# Side-chain changes in a nanobody designed against a bacterial STAS domain protein

Target, a STAS domain-containing protein from Amycolatopsis magusensis: MDFSVHRPGPPLSVRTTLLGDEIGLLAPTGDIDMATAPLLAAAFADLRKEHAPRAVVVELAGVNFLGSAGLSCLANVRADTELALSRLTHAVRRALEVGGLREYFPCYDTTEEARDGLRQRLSASVDRSA

Starting nanobody: QVQLVESGGGSVQPGGSLRLSCVVSGYSIRRLIMGWFRQVPGKGLEWVSGIRGDTGTTYYADSVKGRFTISQDNAKNTVYLQMNSLKPEDTAMYYCAAIERNLETNIYTMYWGKGTQVTVSS

Modelled complex:
Amino acid sequence: MDFSVHRPGPPLSVRTTLLGDEIGLLAPTGDIDMATAPLLAAAFADLRKEHAPRAVVVELAGVNFLGSAGLSCLANVRADTELALSRLTHAVRRALEVGGLREYFPCYDTTEEARDGLRQRLSASVDRSA
Amino acid sequence: QVQLVESGGGSVQPGGSLRLSCVVSGYSIRRLIMGWFRQVPGKGLEWVSGIRGDTGTTYYADSVKGRFTISQDNAKNTVYLQMNSLKPEDTAMYYCAAIERNLETNIYTMYWGKGTQVTVSS
Repeated sequence: MDFSVHRPGPPLSVRTTLLGDEIGLLAPTGDIDMATAPLLAAAFADLRKEHAPRAVVVELAGVNFLGSAGLSCLANVRADTELALSRLTHAVRRALEVGGLREYFPCYDTTEEARDGLRQRLSASVDRSA
Repeated sequence: QVQLVESGGGSVQPGGSLRLSCVVSGYSIRRLIMGWFRQVPGKGLEWVSGIRGDTGTTYYADSVKGRFTISQDNAKNTVYLQMNSLKPEDTAMYYCAAIERNLETNIYTMYWGKGTQVTVSS
């Protein structure tokens, strides 16, 4: 019997929803690694295509492993759309520090604070253009 | 429930070619995002290639660009990976995977096949 077909880490699922005010939410649960990062990317691509949010929150309370593929996926999201992270676990916070990306992503203790922070950034963008 | 069955693995000399197939049942591949992954024993999984069923858009890891081609045949509900110019480092168990979106909940999940072995050696 060959158990090598068992994939590393728990399966990932990703929930998408809208938080209002043109802000989307991606809520992954499980490990984000080379095998699962494509699922997060696919969920973002659909959210973007269907709703064109001006910003997104990635809620990370269900994530206890964030590998280099996951960091790259988050960076790609950030390059495309205003991004904030919320509810980081200790492991994810550590992964951002090791990857040199701690200051690249705005991080908040709660999803509501992340949404509010994104609203302020989006409003500052509009005010700057006036 | 999405079920995936890979085939087409085998042994080949360096520079040779193989074509992997993934037959999908329980869902139309036009509603899925399909992909190939590989794993060398004792190492982590590596993403290889993907295709969006709705648009036909294809994606490749840098390590396989120009050598591998992913495609779909909607009539057979099957995804293929054409592997050309194979190298010893391509030796791995290759897995087909599918991403499904539940339209009621907006929850995305992945399904995996059992794998098919590819061995590239002299």

The site combined a target strand (Ser13 to Thr16), neighbouring loops and a helical surface running from nonpolar Pro38, Leu39, Ala42 and Ala43 to charged Asp46, Lys49 and Glu50. Residues are numbered sequentially along each chain, without an antibody numbering scheme.

All structures and outcomes here were computed from predicted interfaces, not measured. Each trial changed the best nanobody so far, called the parent sequence.

## 1. Asn106Thr and Tyr108Arg

Asn106Thr with Tyr108Arg came out far behind in the prediction. In the parent sequence, these CDR3 residues made backbone hydrogen bonds with target Thr16 and Val14, respectively. The tyrosine also packed against target Val14, Thr16, Leu39, Ala43 and Asp46, and hydrogen-bonded to that aspartate. The variant could not be placed reliably, perhaps partly because arginine brought charge into a largely nonpolar space.

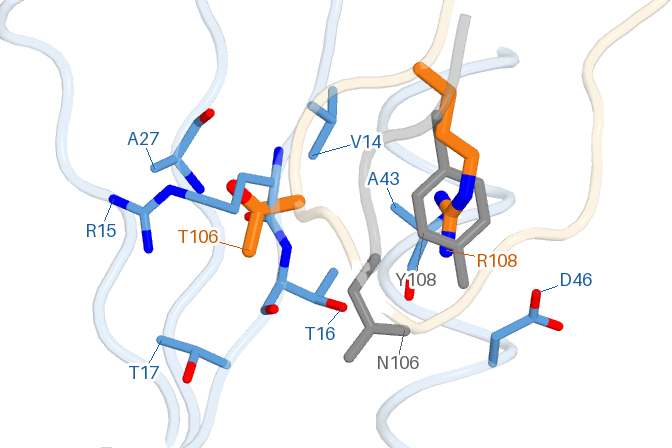
Tyr108Arg and Asn106Thr overlaid on the parent pose, with old side chains gray, new ones orange and target residues, including Val14, Thr16 and Asp46, blue. Only one of the repeated predictions is pictured each time, with dashes for its possible hydrogen bonds; the text goes by what most predictions agree on, which may be fewer bonds.

## 2. Asp54Glu and Asn106Arg

Pairing Asp54Glu with Asn106Arg greatly reduced predicted binding and left the nanobody's position uncertain. Asp54, in CDR2, had made no steady contact, whereas binder Asn106 had rested against target Thr16. That made position 106 the likelier cause, though the changes were not separated.

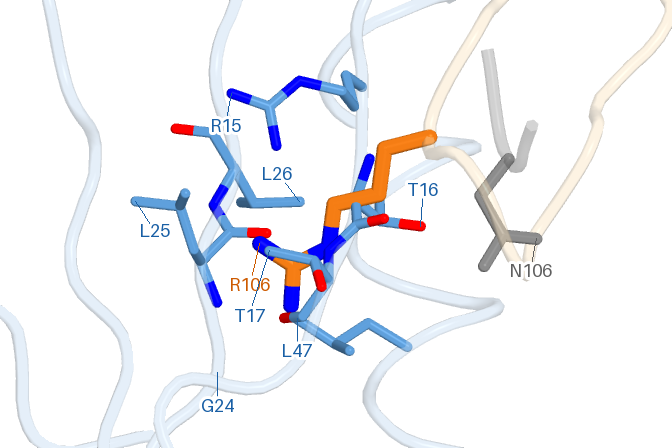
Asn106Arg overlaid on the parent pose near target Arg15, Thr16 and Thr17.

## 3. Arg101Gln and Tyr108Leu

With Arg101Gln and Tyr108Leu, the design ranked far worse, and no dependable complex emerged. Arg101, in CDR3, had formed a salt bridge with target Glu50, which neutral glutamine cannot reproduce. Leucine kept binder position 108 hydrophobic but lacked tyrosine's flat ring and hydroxyl.

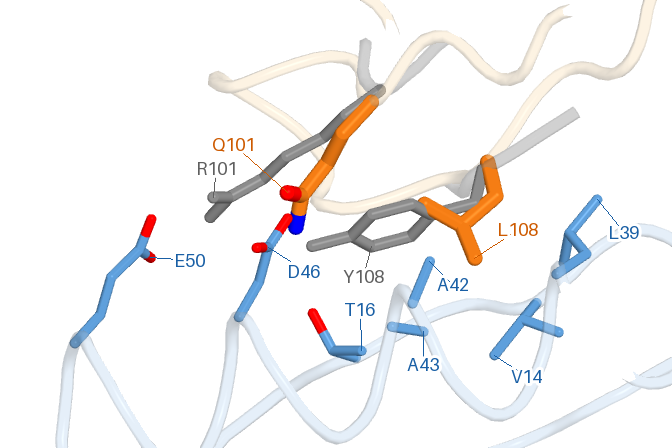
Tyr108Leu and Arg101Gln overlaid on the parent pose near target Leu39, Asp46 and Glu50.

## 4. Asn106Lys and Thr109Gln

Asn106Lys plus Thr109Gln fell far behind the parent sequence. Thr109, in CDR3, had only brushed target Leu12, Ser13 and Leu39. Both replacements lengthened side chains along the segment paired with the target strand, but the model was too uncertain to show their effects.

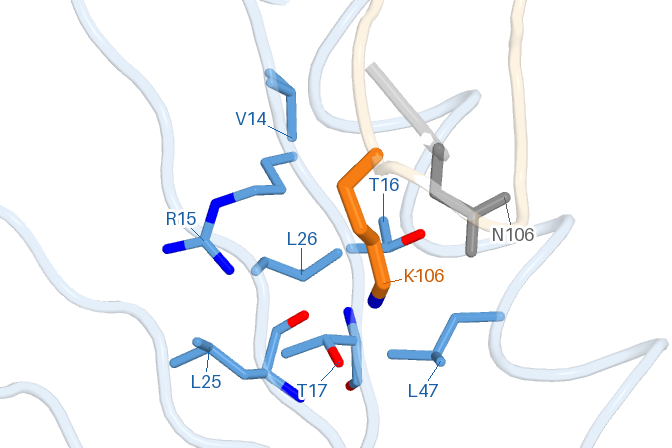
Asn106Lys overlaid on the parent pose near target Val14, Arg15 and Thr16.

## 5. Arg101Gly and Asn106Glu

After Arg101Gly and Asn106Glu, predicted binding dropped sharply, with no trustworthy arrangement of the two chains. Glycine removed the side chain that had reached target Glu50 and may also have made CDR3 more flexible.

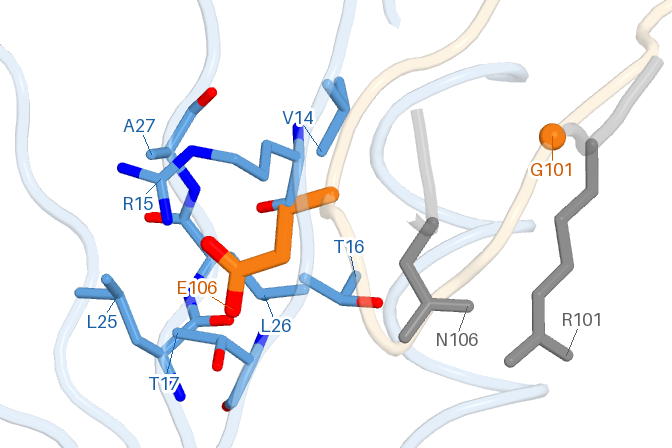
Asn106Glu and Arg101Gly overlaid on the parent pose near target Arg15, Thr16 and Thr17.

## 6. Ile33Val and Glu100Ile

Ile33Val with Glu100Ile came out far ahead in the prediction and became the parent sequence. Ile33, in CDR1, had grazed target Ala42, while valine made no steady contact in this model. Neither residue at CDR3 position 100 engaged the target consistently, and binder Leu45 lost its packing against target Pro8.

The contacts did not explain the gain. One possibility is that isoleucine, which favors extended backbones, helped organize CDR3.

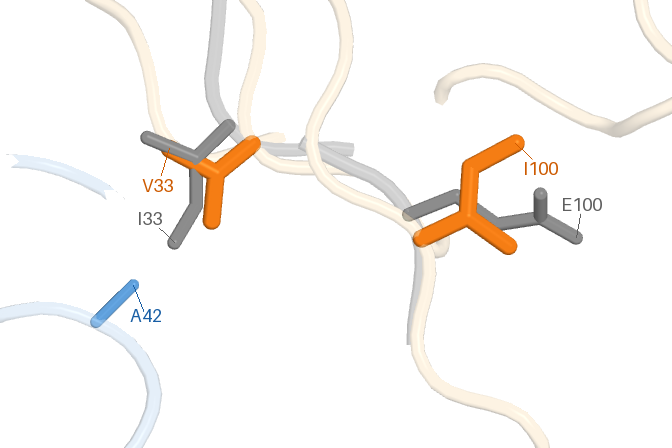
Ile33Val and Glu100Ile with target Ala42.

## 7. Arg101His and Met110Val

Arg101His and Met110Val ranked far worse than the new parent sequence and gave no reliable placement. Histidine, shorter than arginine and mostly neutral, was probably a poor partner for target Glu50. Valine may also have lacked the reach that let binder Met110 lie against target Leu39.

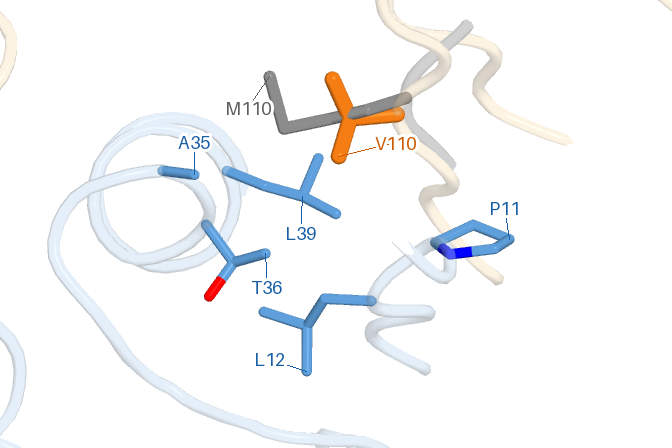
Met110Val near target Ala35, Thr36 and Leu39.

## 8. Asn106Gln and Tyr108Gln

Introducing Asn106Gln and Tyr108Gln cut predicted binding heavily, and the docking became uncertain. Glutamine can form hydrogen bonds, but it offered no aromatic surface to replace the tyrosine between the target's strand and helix.

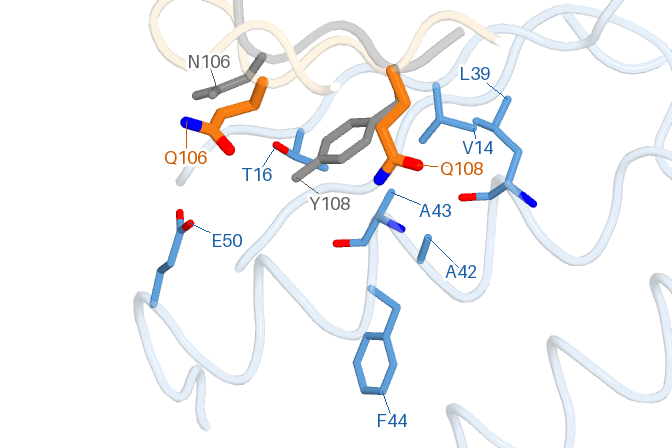
Tyr108Gln and Asn106Gln overlaid on the parent pose near target Val14, Thr16, Leu39 and Ala43.

## 9. Asp54Glu and Asn106Ser

Asp54Glu with Asn106Ser finished far behind, without a convincing complex. In this parent sequence, binder Asp54 formed a salt bridge with target Lys49. Glutamate kept the charge and serine stayed small and polar, suggesting that exact geometry mattered at one or both positions.

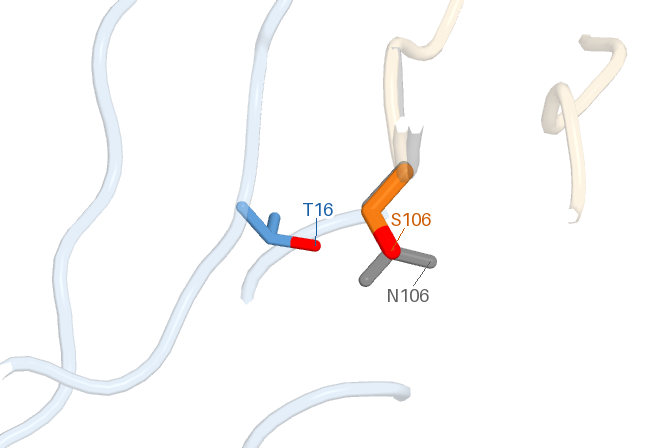
Asn106Ser beside target Thr16.

## 10. Thr109His and Met110Gln

Together, Thr109His and Met110Gln improved predicted binding, and both were carried forward. Binder Thr109 had by now packed against target Ser13, whereas histidine only skimmed Leu12, Ser13 and Leu39. Binder Gln110 kept methionine's contact with target Leu39 and added a hydrogen bond to the backbone of target Ala35. Similar reach with a polar tip plausibly helped, although the histidine may have contributed.

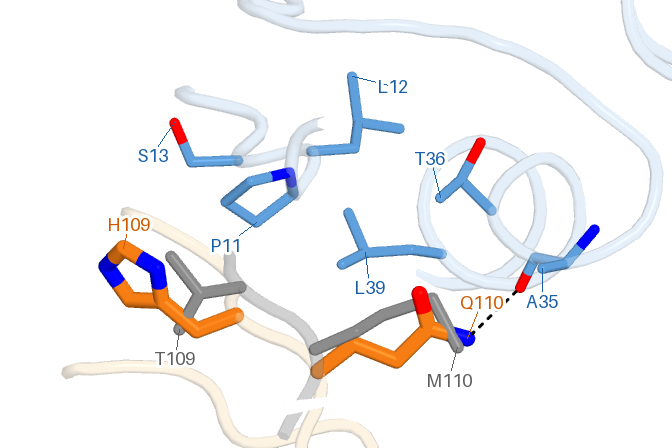
Met110Gln and Thr109His near target Ser13, Ala35 and Leu39.

## 11. Val33Ser and Ile107Thr

The Val33Ser and Ile107Thr variant ranked far worse. Binder Ile107 had packed against target Arg15, but threonine made only glancing contact with that strand. Serine lost the faint touch on target Ala42 that binder Val33 showed in this parent sequence.

Binder Gln39 gained a hydrogen bond to the backbone of target His6, and binder His109 settled against target Ser13. The loss of nonpolar surface may have outweighed these additions.

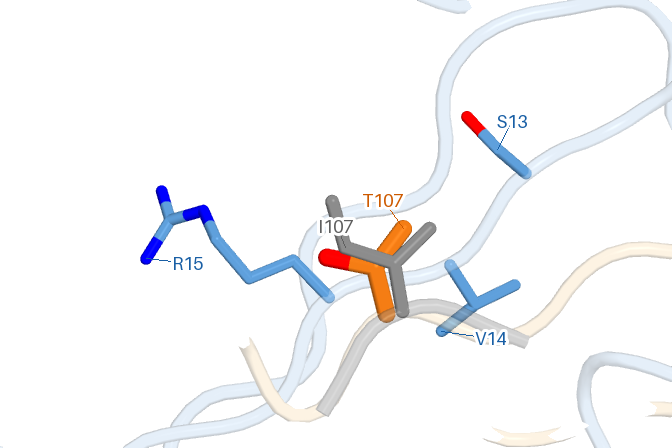
Ile107Thr beside target Ser13, Val14 and Arg15.

## 12. Ile99Val and Ile107Val

Ile99Val and Ile107Val reduced predicted binding. Ile99, in CDR3, had covered target Pro38, Leu39 and Ala42, and the shorter valine no longer packed against Pro38. Binder Val107 still lay against target Arg15, so the lost proline contact was the more visible explanation.

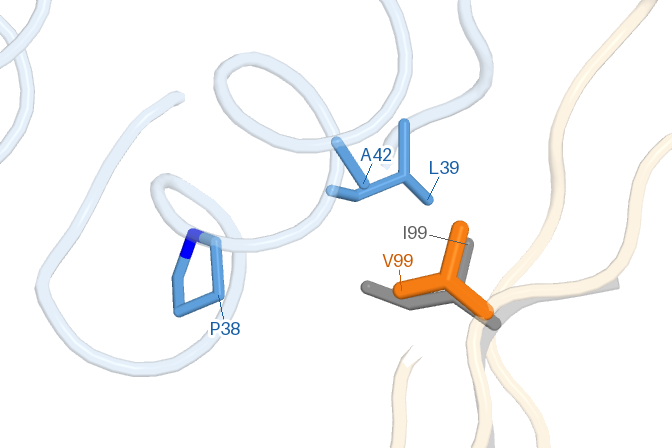
Ile99Val with target Pro38, Leu39 and Ala42.

## 13. Leu32Ala and Gly56Arg

With Leu32Ala and Gly56Arg, the design ranked better and became the parent sequence. Neither position, in CDR1 and CDR2 respectively, contacted the target steadily before or after. Any explanation, such as altered loop shape or overall charge, therefore remained speculative.

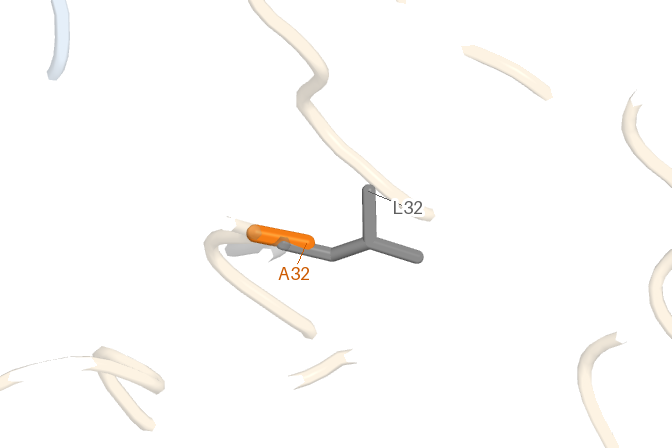
Leu32Ala, with no target residue close enough to be drawn.

## 14. Val33Ile and Tyr108Phe

Val33Ile plus Tyr108Phe came out far behind in the prediction. Phenylalanine kept the backbone hydrogen bond with target Val14 and most of the ring's packing, but lost the packing against Val14 and the hydrogen bond to target Asp46.

Meanwhile, binder Ile33 packed against target Ala42, binder Asn106 gained a hydrogen bond to the target Thr16 backbone, and binder Asp54 no longer sat near the like charge of target Asp46. The missing hydroxyl was thus a plausible cause, but restoring Ile33 also undid part of trial 6.

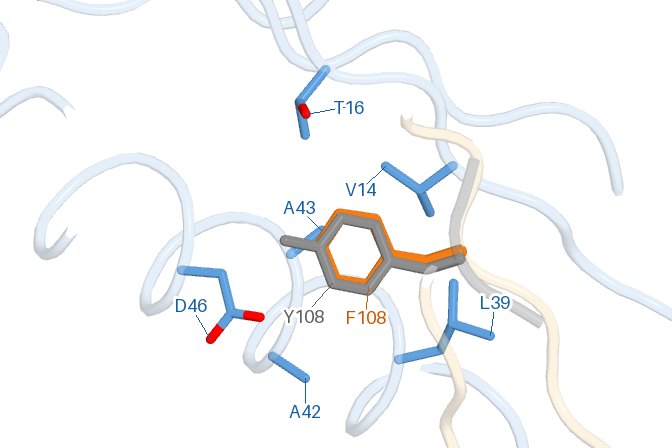
Tyr108Phe among target Val14, Thr16, Leu39, Ala43 and Asp46.

## 15. Ile99Leu and Tyr108Arg

Combining Ile99Leu and Tyr108Arg lowered predicted binding steeply, leaving no well-defined complex. Both original side chains had rested on target Leu39, and altered branching and a new charge probably suited that nonpolar patch poorly.

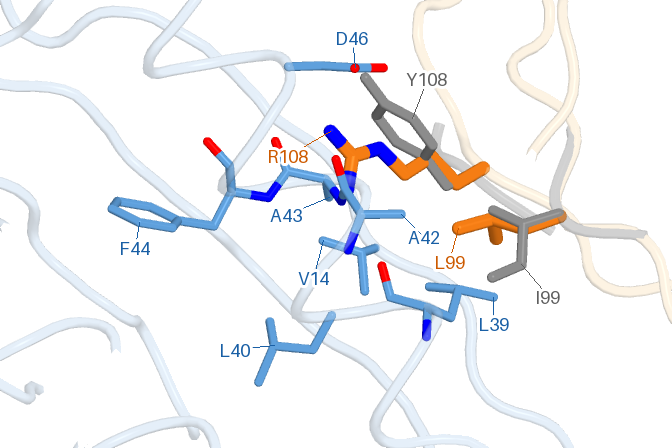
Tyr108Arg and Ile99Leu overlaid on the parent pose near target Leu39, Ala42 and Asp46.

## 16. Asn106Leu and Tyr108Asp

Asn106Leu with Tyr108Asp ranked far worse, and its orientation on the target was unresolved. In the parent arrangement, aspartate would have underfilled the ring's space and placed negative charge near target Asp46.

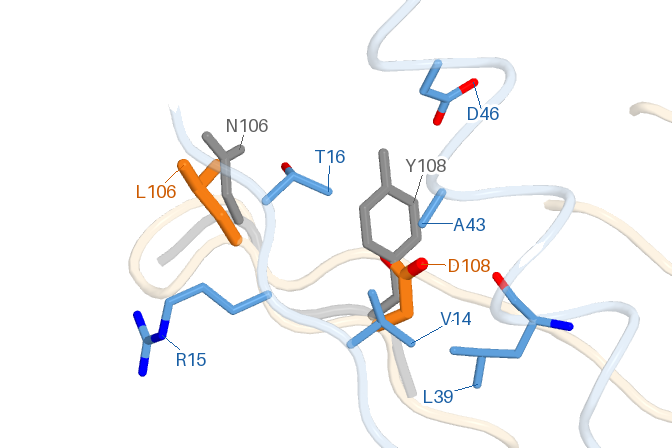
Tyr108Asp and Asn106Leu overlaid on the parent pose near target Val14, Thr16 and Asp46.

## 17. Ile107Asn and Gln110His

Ile107Asn and Gln110His put the design far behind, with no credible placement. Polar asparagine was probably a poor substitute for isoleucine against target Arg15, and histidine's rigid ring may not have matched glutamine's reach to the target Ala35 backbone.

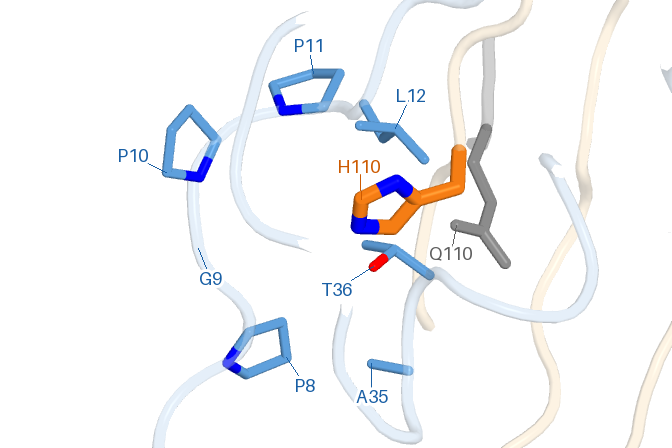
Gln110His near target Leu12, Ala35 and Thr36.

## The resulting design and what the target wants

The best design came from trial 13. It carried Leu32Ala, Ile33Val, Gly56Arg, Glu100Ile, Thr109His and Met110Gln, ranked far better than the start and had a confidently predicted interface.

Final nanobody: QVQLVESGGGSVQPGGSLRLSCVVSGYSIRRAVMGWFRQVPGKGLEWVSGIRGDTRTTYYADSVKGRFTISQDNAKNTVYLQMNSLKPEDTAMYYCAAIIRNLETNIYHQYWGKGTQVTVSS

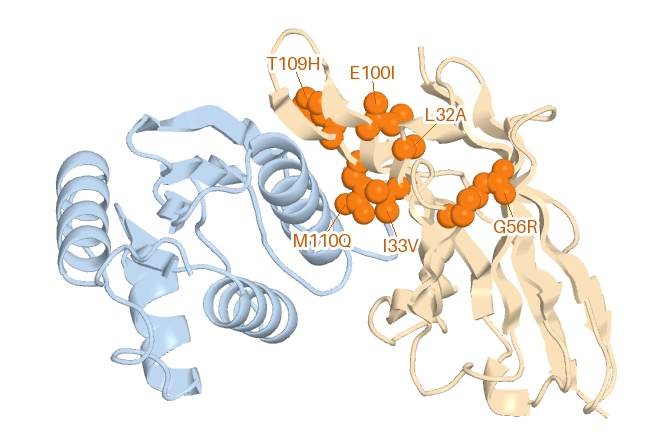
The whole final complex, with the target pale blue, the binder pale orange and side chains that differ from the start as orange spheres.

The predictions favored a CDR3 that paired its backbone with target Val14 and Thr16 while covering the adjacent helix. At its center, binder Tyr108 supplied a ring between strand and helix and a hydrogen bond to target Asp46. Around it, they favored isoleucine at binder position 99 over target Pro38, Leu39 and Ala42, a nonpolar side chain at 107 against target Arg15, and glutamine at 110 reaching target Ala35 and Leu39.

Binder Arg52, Asp54 and Arg101 supplied opposite charges for target Asp46, Lys49 and Glu50, respectively. The nanobody framework also took part, with Phe37, Leu45 and Trp112 around target Ala35, and Gln39 and Tyr95 at target His6.

The predictions argued against replacing binder Tyr108, removing the charge at 101, shortening 99 or making 107 polar. Every variant lacking binder Asn106 also fell far behind. Since a backbone hydrogen bond needs no particular side chain, asparagine may have helped shape the loop. All changes came in pairs, so these individual preferences remain inferences, but every predicted gain left the central residues intact and changed positions around them.